# Reshaping a nanobody against an Asp23/Gls24 family protein

The starting design is a nanobody that rests its CDR loops and part of its framework against the target, an Asp23/Gls24 family envelope stress response protein from Nocardioides. All structures and binding outcomes here are computed, not measured.

Target sequence: MSSPPSSPTTPADAAGSEPADRVAAAVLAVAGVDGLHGGAHGEVATYLPGRRVVGVRLRDPGCAVHVVLAWGVPIAGTAELVRRAVNGLVAGPVDVTIEDVSPPTVPAGPAS

Starting nanobody: DVQLVESGGGLVQPGGSLRLSCAASGFTSNILQWGWFRQAPGKEREFIGAIDLSRGEIFYAVSVKGRFTISRDNSKNTLYLQMNSLRPEDTAVYYCAAHVRGRSEYSPPKNYWGQGTLVTVSS

Predicted starting complex, target first:
Amino acid sequence: MSSPPSSPTTPADAAGSEPADRVAAAVLAVAGVDGLHGGAHGEVATYLPGRRVVGVRLRDPGCAVHVVLAWGVPIAGTAELVRRAVNGLVAGPVDVTIEDVSPPTVPAGPAS
Amino acid sequence: DVQLVESGGGLVQPGGSLRLSCAASGFTSNILQWGWFRQAPGKEREFIGAIDLSRGEIFYAVSVKGRFTISRDNSKNTLYLQMNSLRPEDTAVYYCAAHVRGRSEYSPPKNYWGQGTLVTVSS
């Protein structure tokens, strides 16, 4: 039957081909970004058939992205890197909001 | 090496206010980020807010924005957390944290934590 090594051309639907998916991937690829955030009430998202892309709101033009940063990264500098990454994909202004910061990974727990 | 000591925790009624202090000592000139986290019973450690000292910007978690204020006194090497309009869900151990640049370009940055100060908001 169709096997794993069939065609090198794989259906693009599994890769998240929508504009919001491309924005989310670009944001998550920026060093120091720990995730996307849907806002205080889950209001920041792009809605798609059967799913939503949390933390990305496409506009006409531009977009807004809401992120979680890792502790220790330059906050303003990382936000600027996110903005530039999204500007490569979206025409118009890009607004980056930092919603939260993840605590540093604890190297040794007190119970150890 | 940086040492952080929190103080100012205690028992307060709902609607009340407290100011926490985090005194820093050691290589404090190398602090890049300085801020507050909290941990309520049964929950993970939660970000409250921080100052990014490279640009002087202050960031707050959404849950405390408008109620909590971070400030710093450079002459005392002390970071403050002013907490207003306190609620029972603010009950937690509050931790001061610092991200500190290595003394040379070959030394990685390090994270330091205080021991925490307990804040209880209850009638």
């Amino acid at each position: 039957m169709s096997s794993p090594p069939s065609s090198p051309t794989t259906p693009a639907d599994a890769a998240g081909s929508e504009p919001a998916d491309r924005v989310a991937a670009a944001v998550l690829a920026v060093a120091g970004v720990d995730g996307l955030h849907g806002g205080a009430h889950g209001e920041v998202a792009t809605y798609l058939p059967g799913r939503r892309v949390v933390g990305v709101r496409l506009r006409d033009p531009g977009c807004a992205v809401h992120v979680v940063l890792a502790w220790g990264v330059p906050i303003a500098g990382t936000a600027e890197l996110v903005r530039r990454a999204v500007n490569g994909l979206v025409a118009g202004p890009v607004d980056v909001t930092i919603e939260d910061v993840s605590p540093p990974t604890v190297p040794a727990g007190p119970a150890s | 090496d940086v040492q952080l000591v929190e103080s100012g925790g205690g028992l307060v009624q709902p609607g009340g206010s407290l100011r926490l202090s985090c005194a820093a000592s050691g290589f404090t000139s190398n602090i890049l980020q300085w801020g507050w986290f909290r941990q309520a019973p049964g929950k993970e450690r939660e970000f409250i807010g921080a100052i990014d000292l490279s640009r002087g910007e202050i960031f707050y978690a959404v849950s405390v924005k408008g109620r909590f204020t971070i400030s710093r006194d450079n002459s005392k090497n002390t970071l403050y957390l002013q907490m207003n309009s306190l609620r029972p869900e603010d009950t937690a151990v509050y931790y001061c944290a610092a991200h500190v640049r290595g003394r040379s370009e070959y030394s990685p940055p390090k994270n330091y934590w205080g021991q925490g100060t307990l804040v209880t908001v209850s009638s």

Numbering runs sequentially along each chain, with no antibody scheme. Target W71 sits at the center of the interface, where binder Q33, F37, A50, A97 and H99 surround it and binder N111 hydrogen-bonds to it. Binder Q33, D52 and H99 also form hydrogen bonds with the target backbone between G72 and I75.

Further out, binder F59 lies against target I75 and I98, binder F47 covers target D100 and V101, and binder W113 meets target P104. This design is the current lead at the outset.

## A50Y + R55Y

Both changes fall in CDR2, where A50 touches target W71 and R55 grazes target A76. The variant ranks worse and is dropped.

Y50 extends to target I75 and Y55 brushes target P74, while binder Q33 loses its hydrogen bond to target V73. A bulky ring at 50 may disturb its neighbors, though either change could be responsible.

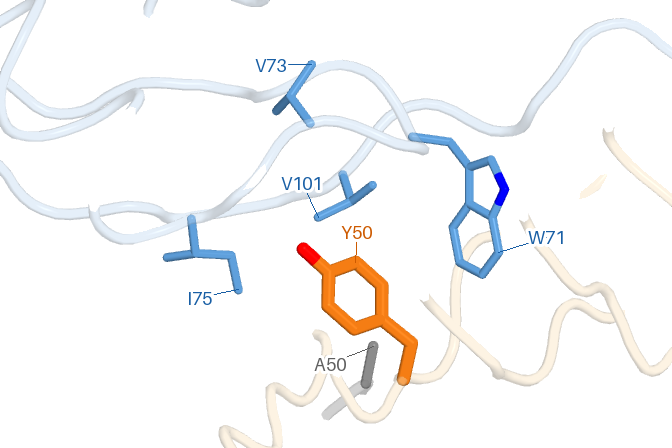
A50Y beside target W71, V73, I75 and V101, with the old side chain gray, the new one orange and target residues blue. Throughout, dashed lines are the polar contacts of just the one model drawn; a bond that most other predictions lack is treated as absent in the text.

## A50Y + H99Y

The same change beside target W71 is paired with one in CDR3, where H99 contacts target W71 and hydrogen-bonds to the G72 backbone. Predicted affinity falls, so the starting design stays.

Y50 again reaches target I75. Y99 keeps histidine's packing without its hydrogen bond, and binder A97 loses contact with target W71. The larger rings may crowd the tryptophan.

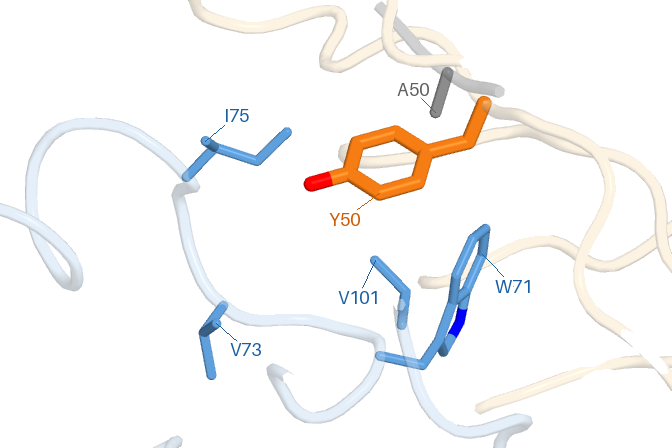
A50Y with target W71, V73, I75 and V101.

## Q33I + S54G

In CDR1, Q33 touches target W71, G72 and I75 and hydrogen-bonds to the backbone of G72 and V73. Binder S54, in CDR2, has no consistent partner. The prediction is essentially unchanged, and neither change is kept.

I33 retains only the packing against target W71 and G72, and G54 stays out of contact. Glutamine's hydrogen bonds seem replaceable by a nonpolar surface.

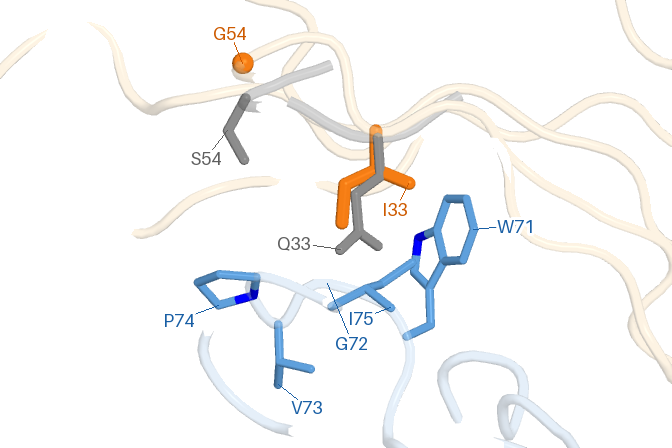
Q33I and S54G with target W71, G72, V73, P74 and I75.

## N111D

CDR3 residue N111 hydrogen-bonds to target W71 and leans on target P104. With aspartate there, the variant ranks about the same, leaving the current lead in place.

Both contacts survive, probably because aspartate is similar in size and can also accept a hydrogen bond from the tryptophan's ring NH.

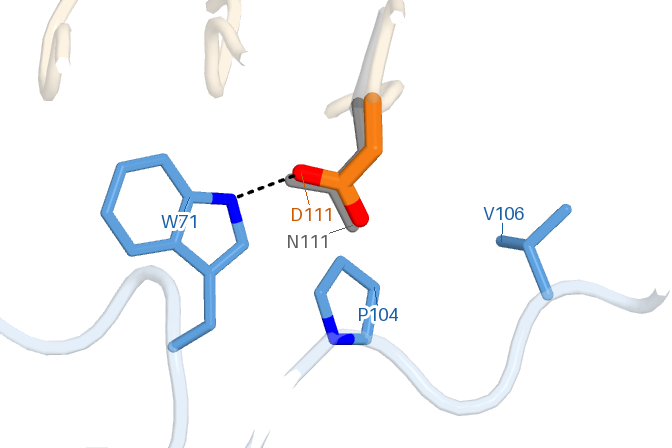
N111D near target W71, P104 and V106.

## D52M

Methionine replaces D52, a CDR2 residue that hydrogen-bonds to the backbone of target I75. Predicted affinity holds steady, and aspartate stays.

M52 makes a packing contact with I75 instead, and binder F47 picks up target W71. The added nonpolar contact may offset the missing bond.

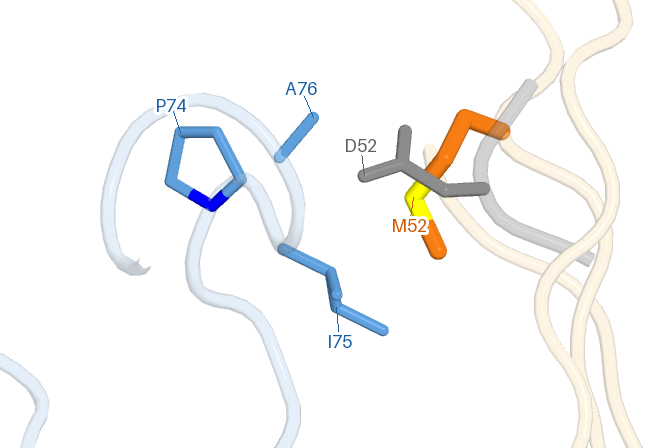
D52M beside target P74, I75 and A76.

## A50L + F59M

In CDR2, A50 touches target W71, while F59 lies against target I75 and I98. This pair comes out ahead in the prediction and becomes the current lead.

L50 now bridges target W71 and I75, and M59 adds target V101 to phenylalanine's partners. Aliphatic chains plausibly follow this hydrophobic surface better than flat rings, although this variant cannot divide the credit.

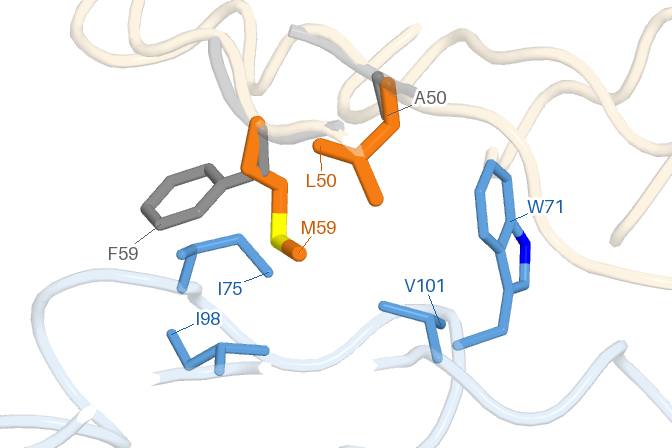
A50L and F59M with target W71, I75, I98 and V101.

## N111W

Tryptophan takes the place of binder N111, which hydrogen-bonds to target W71 and contacts P104. The result is a large predicted loss, and the change is discarded.

The variant has no reliable modelled pose, so its contacts are unknown. A spot that suits asparagine or aspartate probably lacks room for tryptophan, which also cannot accept the same hydrogen bond.

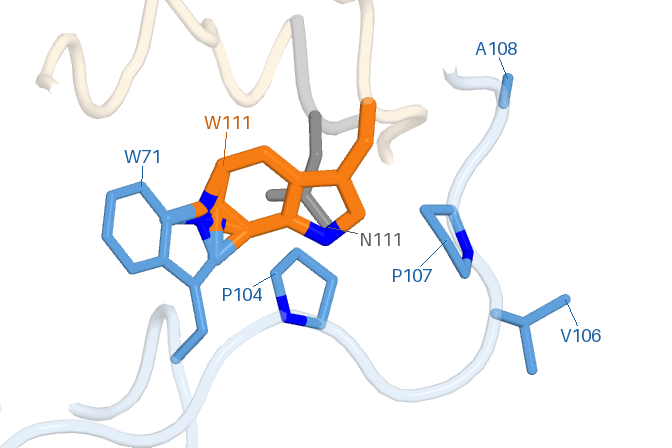
N111W with target W71, P104, V106, P107 and A108.

## L50A

Binder L50, which spans target W71 and I75, returns to alanine while M59 remains. Predicted affinity decreases, so leucine is retained.

Alanine touches W71 but cannot reach I75. This isolates a contribution from leucine. Since tyrosine also reached I75 in variants that ranked worse, shape probably matters as well as reach.

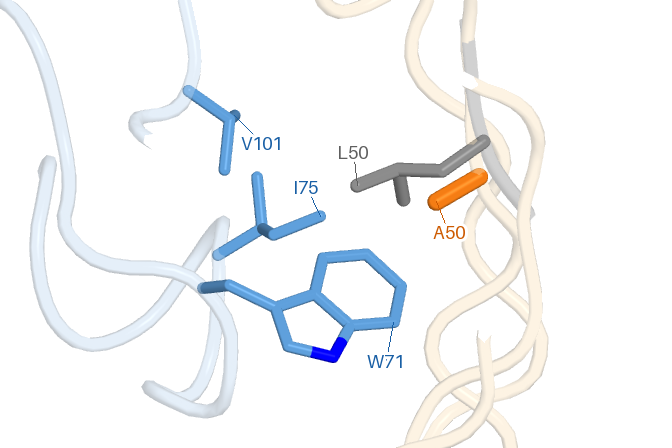
L50A near target W71, I75 and V101.

## W34Y + D52Y + E57R

W34 in CDR1 grazes target W71. In CDR2, D52 both packs against and hydrogen-bonds to target I75, and E57 skims target I75 and A76. The combination comes out behind in the prediction and is set aside.

The new side chains make only glancing contacts. D52's hold on I75 is gone, as are binder Q33's backbone hydrogen bonds and its packing against target G72. Losing these without replacement may explain the result, but no single change can be blamed.

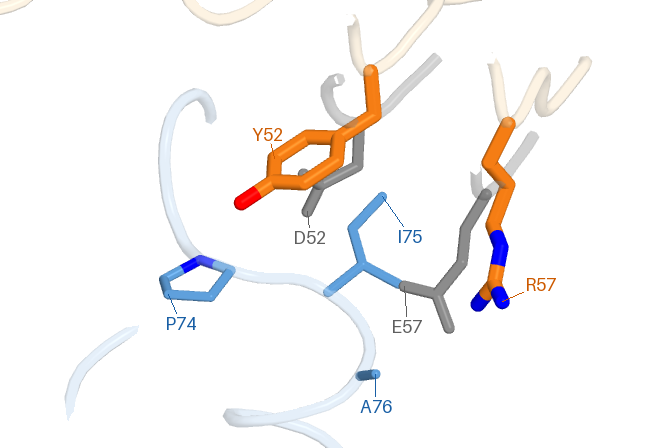
D52Y and E57R with target P74, I75 and A76.

## M59L

Binder M59 touches target I75, I98 and V101. Changing it to leucine brings a predicted gain, and the variant takes over as the current lead.

L59 contacts only I98 in this model, so the contacts do not explain the gain. One possibility is that leucine, being less flexible, gives up less freedom on binding.

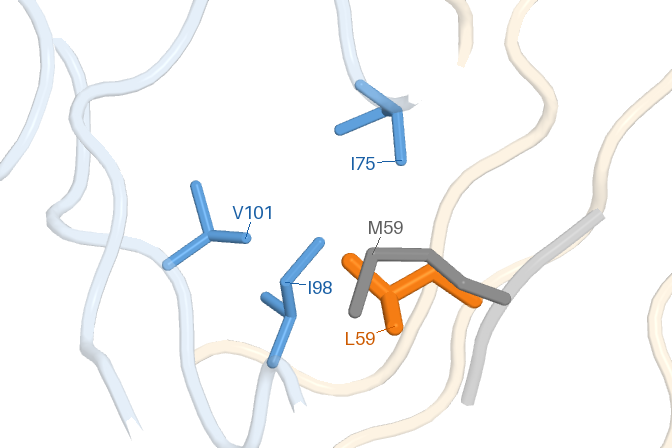
M59L beside target I75, I98 and V101.

## D52M + E57S + L59Q

Along CDR2, D52 holds target I75, E57 lightly touches target I75 and A76, and L59 rests on target I98. Predicted affinity falls sharply, and none of these changes is carried forward.

M52 meets target P74 and I75 without the hydrogen bond, S57 has no steady contact, and Q59 touches target I75 and I98. Binder V62 shifts from target A40 to E99. Because D52M alone was neutral earlier, placing polar glutamine against the isoleucines is a plausible cause, though it is not isolated.

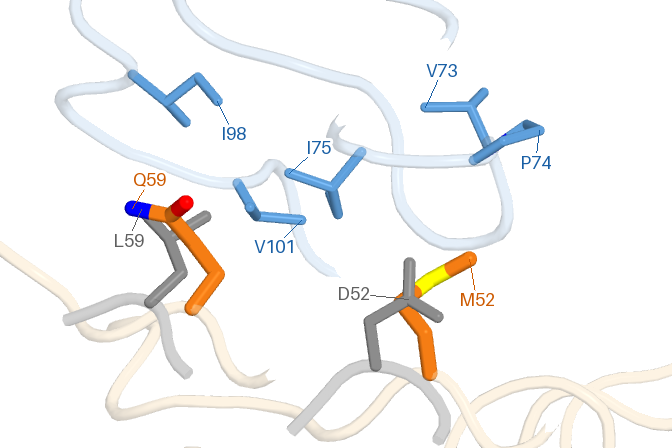
D52M and L59Q with target V73, P74, I75, I98 and V101.

## R55Y

In the current lead, CDR2 residue R55 lies against target A76. Tyrosine leaves the ranking about level and is not adopted.

Y55 finds no lasting partner, while binder L50 gains contact with target V101. The arginine's contact appears to contribute little.

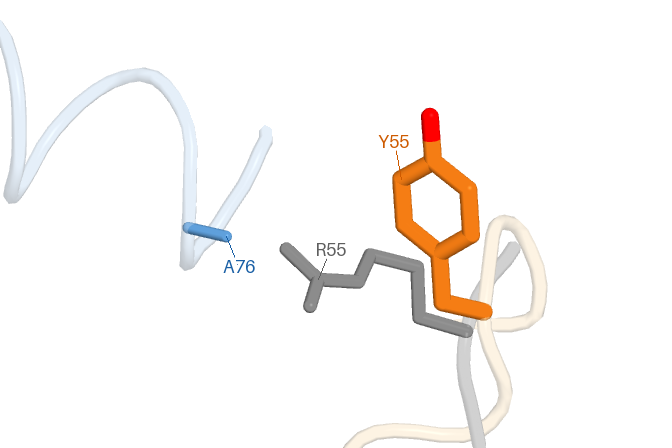
R55Y near target A76.

## L59F + A98G

Binder L59 contacts target I98, and binder A98, in CDR3, just brushes target W71. This variant ranks worse, so the current lead stands.

F59 touches target I75 instead of I98, binder D52 loses its packing against I75, and G98 remains marginal. The ring may fit less well, or glycine may loosen the base of CDR3.

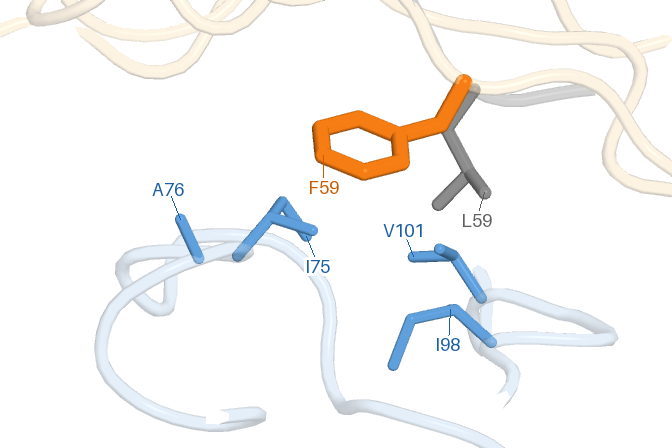
L59F with target I75, A76, I98 and V101.

## A97F

A97, at the start of CDR3, sits directly against target W71. With phenylalanine there, predicted affinity decreases steeply, and alanine is kept.

No dependable pose emerges. The likely reason is that a ring at 97 would claim space that the target's tryptophan needs.

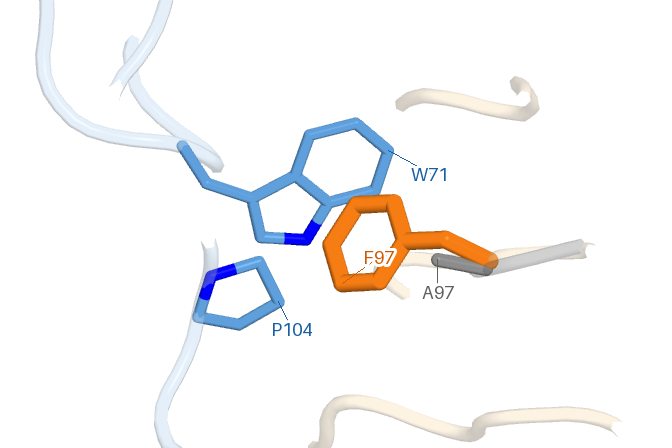
A97F, laid onto the earlier design's pose, with target W71 and P104.

## Q33L + E57I + N111D

Each CDR receives a change. Q33 contacts target W71 and G72 and bonds to the G72 and V73 backbone, E57 skims target I75 and A76, and N111 bonds to target W71 and touches P104. Predicted affinity rises, making this the current lead.

L33 keeps the packing without the hydrogen bonds, I57 settles onto target A76, and D111 retains only the bond to W71. Binder V62 gains target E99, while binder F37 loses target P104. Since N111D and the variant containing Q33I were neutral earlier, the nonpolar contact at 57 is a tempting explanation, but the gain belongs to the combination.

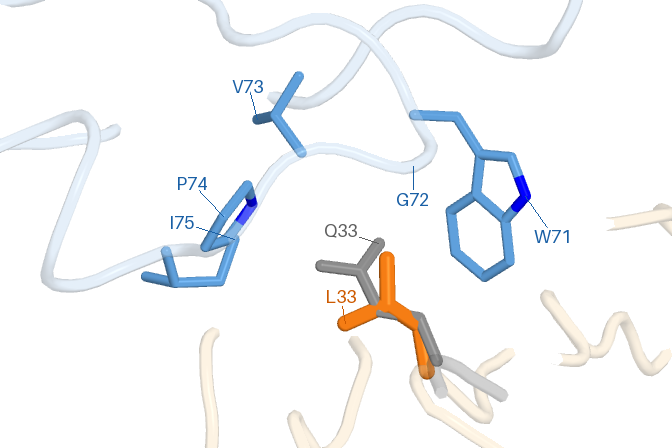
Q33L with target W71, G72, V73, P74 and I75.

## W34R

Binder W34, in CDR1, makes only faint contact with target W71. Arginine there produces a predicted loss and is not kept.

R34 is just as peripheral, and binder D111 gains contact with target P104, so the interface offers no clear explanation. This position usually points into a nanobody's core, where a charge could unsettle the fold.

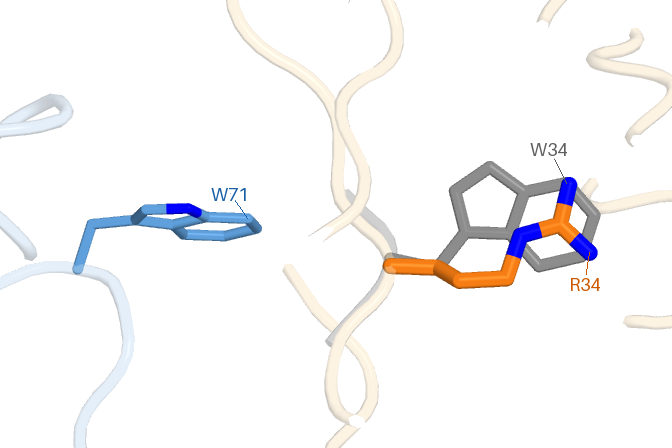
W34R near target W71.

## The final design

The best design carries Q33L + A50L + E57I + F59L + N111D. It ranks far better than the start, and its interface is predicted with confidence.

Final nanobody: DVQLVESGGGLVQPGGSLRLSCAASGFTSNILLWGWFRQAPGKEREFIGLIDLSRGIILYAVSVKGRFTISRDNSKNTLYLQMNSLRPEDTAVYYCAAHVRGRSEYSPPKDYWGQGTLVTVSS

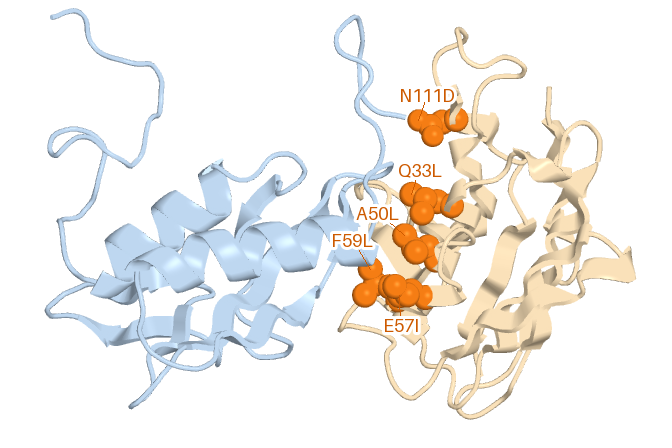
The final complex, with the target pale blue, the binder pale orange and side chains that differ from the start as orange spheres.

## What this target wants from a binder

The predictions favor a close-fitting, mostly nonpolar pocket for target W71, lined by binder L33, F37, L50, A97 and H99. They favor keeping position 97 small and giving 111 a compact hydrogen-bond acceptor, either asparagine or aspartate. A large aromatic at either position brings a large predicted loss.

Across target I75, A76 and I98, the preferred binder side chains are branched and aliphatic: leucine at 50 and 59, each supported by a single-change comparison, and less certainly isoleucine at 57. Binder D52 bonds to the I75 backbone, though methionine alone is tolerated there.

The framework completes the modelled interface. Binder F47 covers target D100 and V101, binder W113 meets target P104, and binder V62 forms a backbone-to-backbone hydrogen bond with target E99. Alternatives at these positions are untested.

The predictions argue against arginine at binder position 34. Variants with tyrosine at 50 or 52, or with glutamine or phenylalanine replacing leucine at 59, also rank worse, although each includes other changes. Overall, predicted affinity benefits from medium-sized hydrophobic side chains that follow the target's surface and leave room for its tryptophan.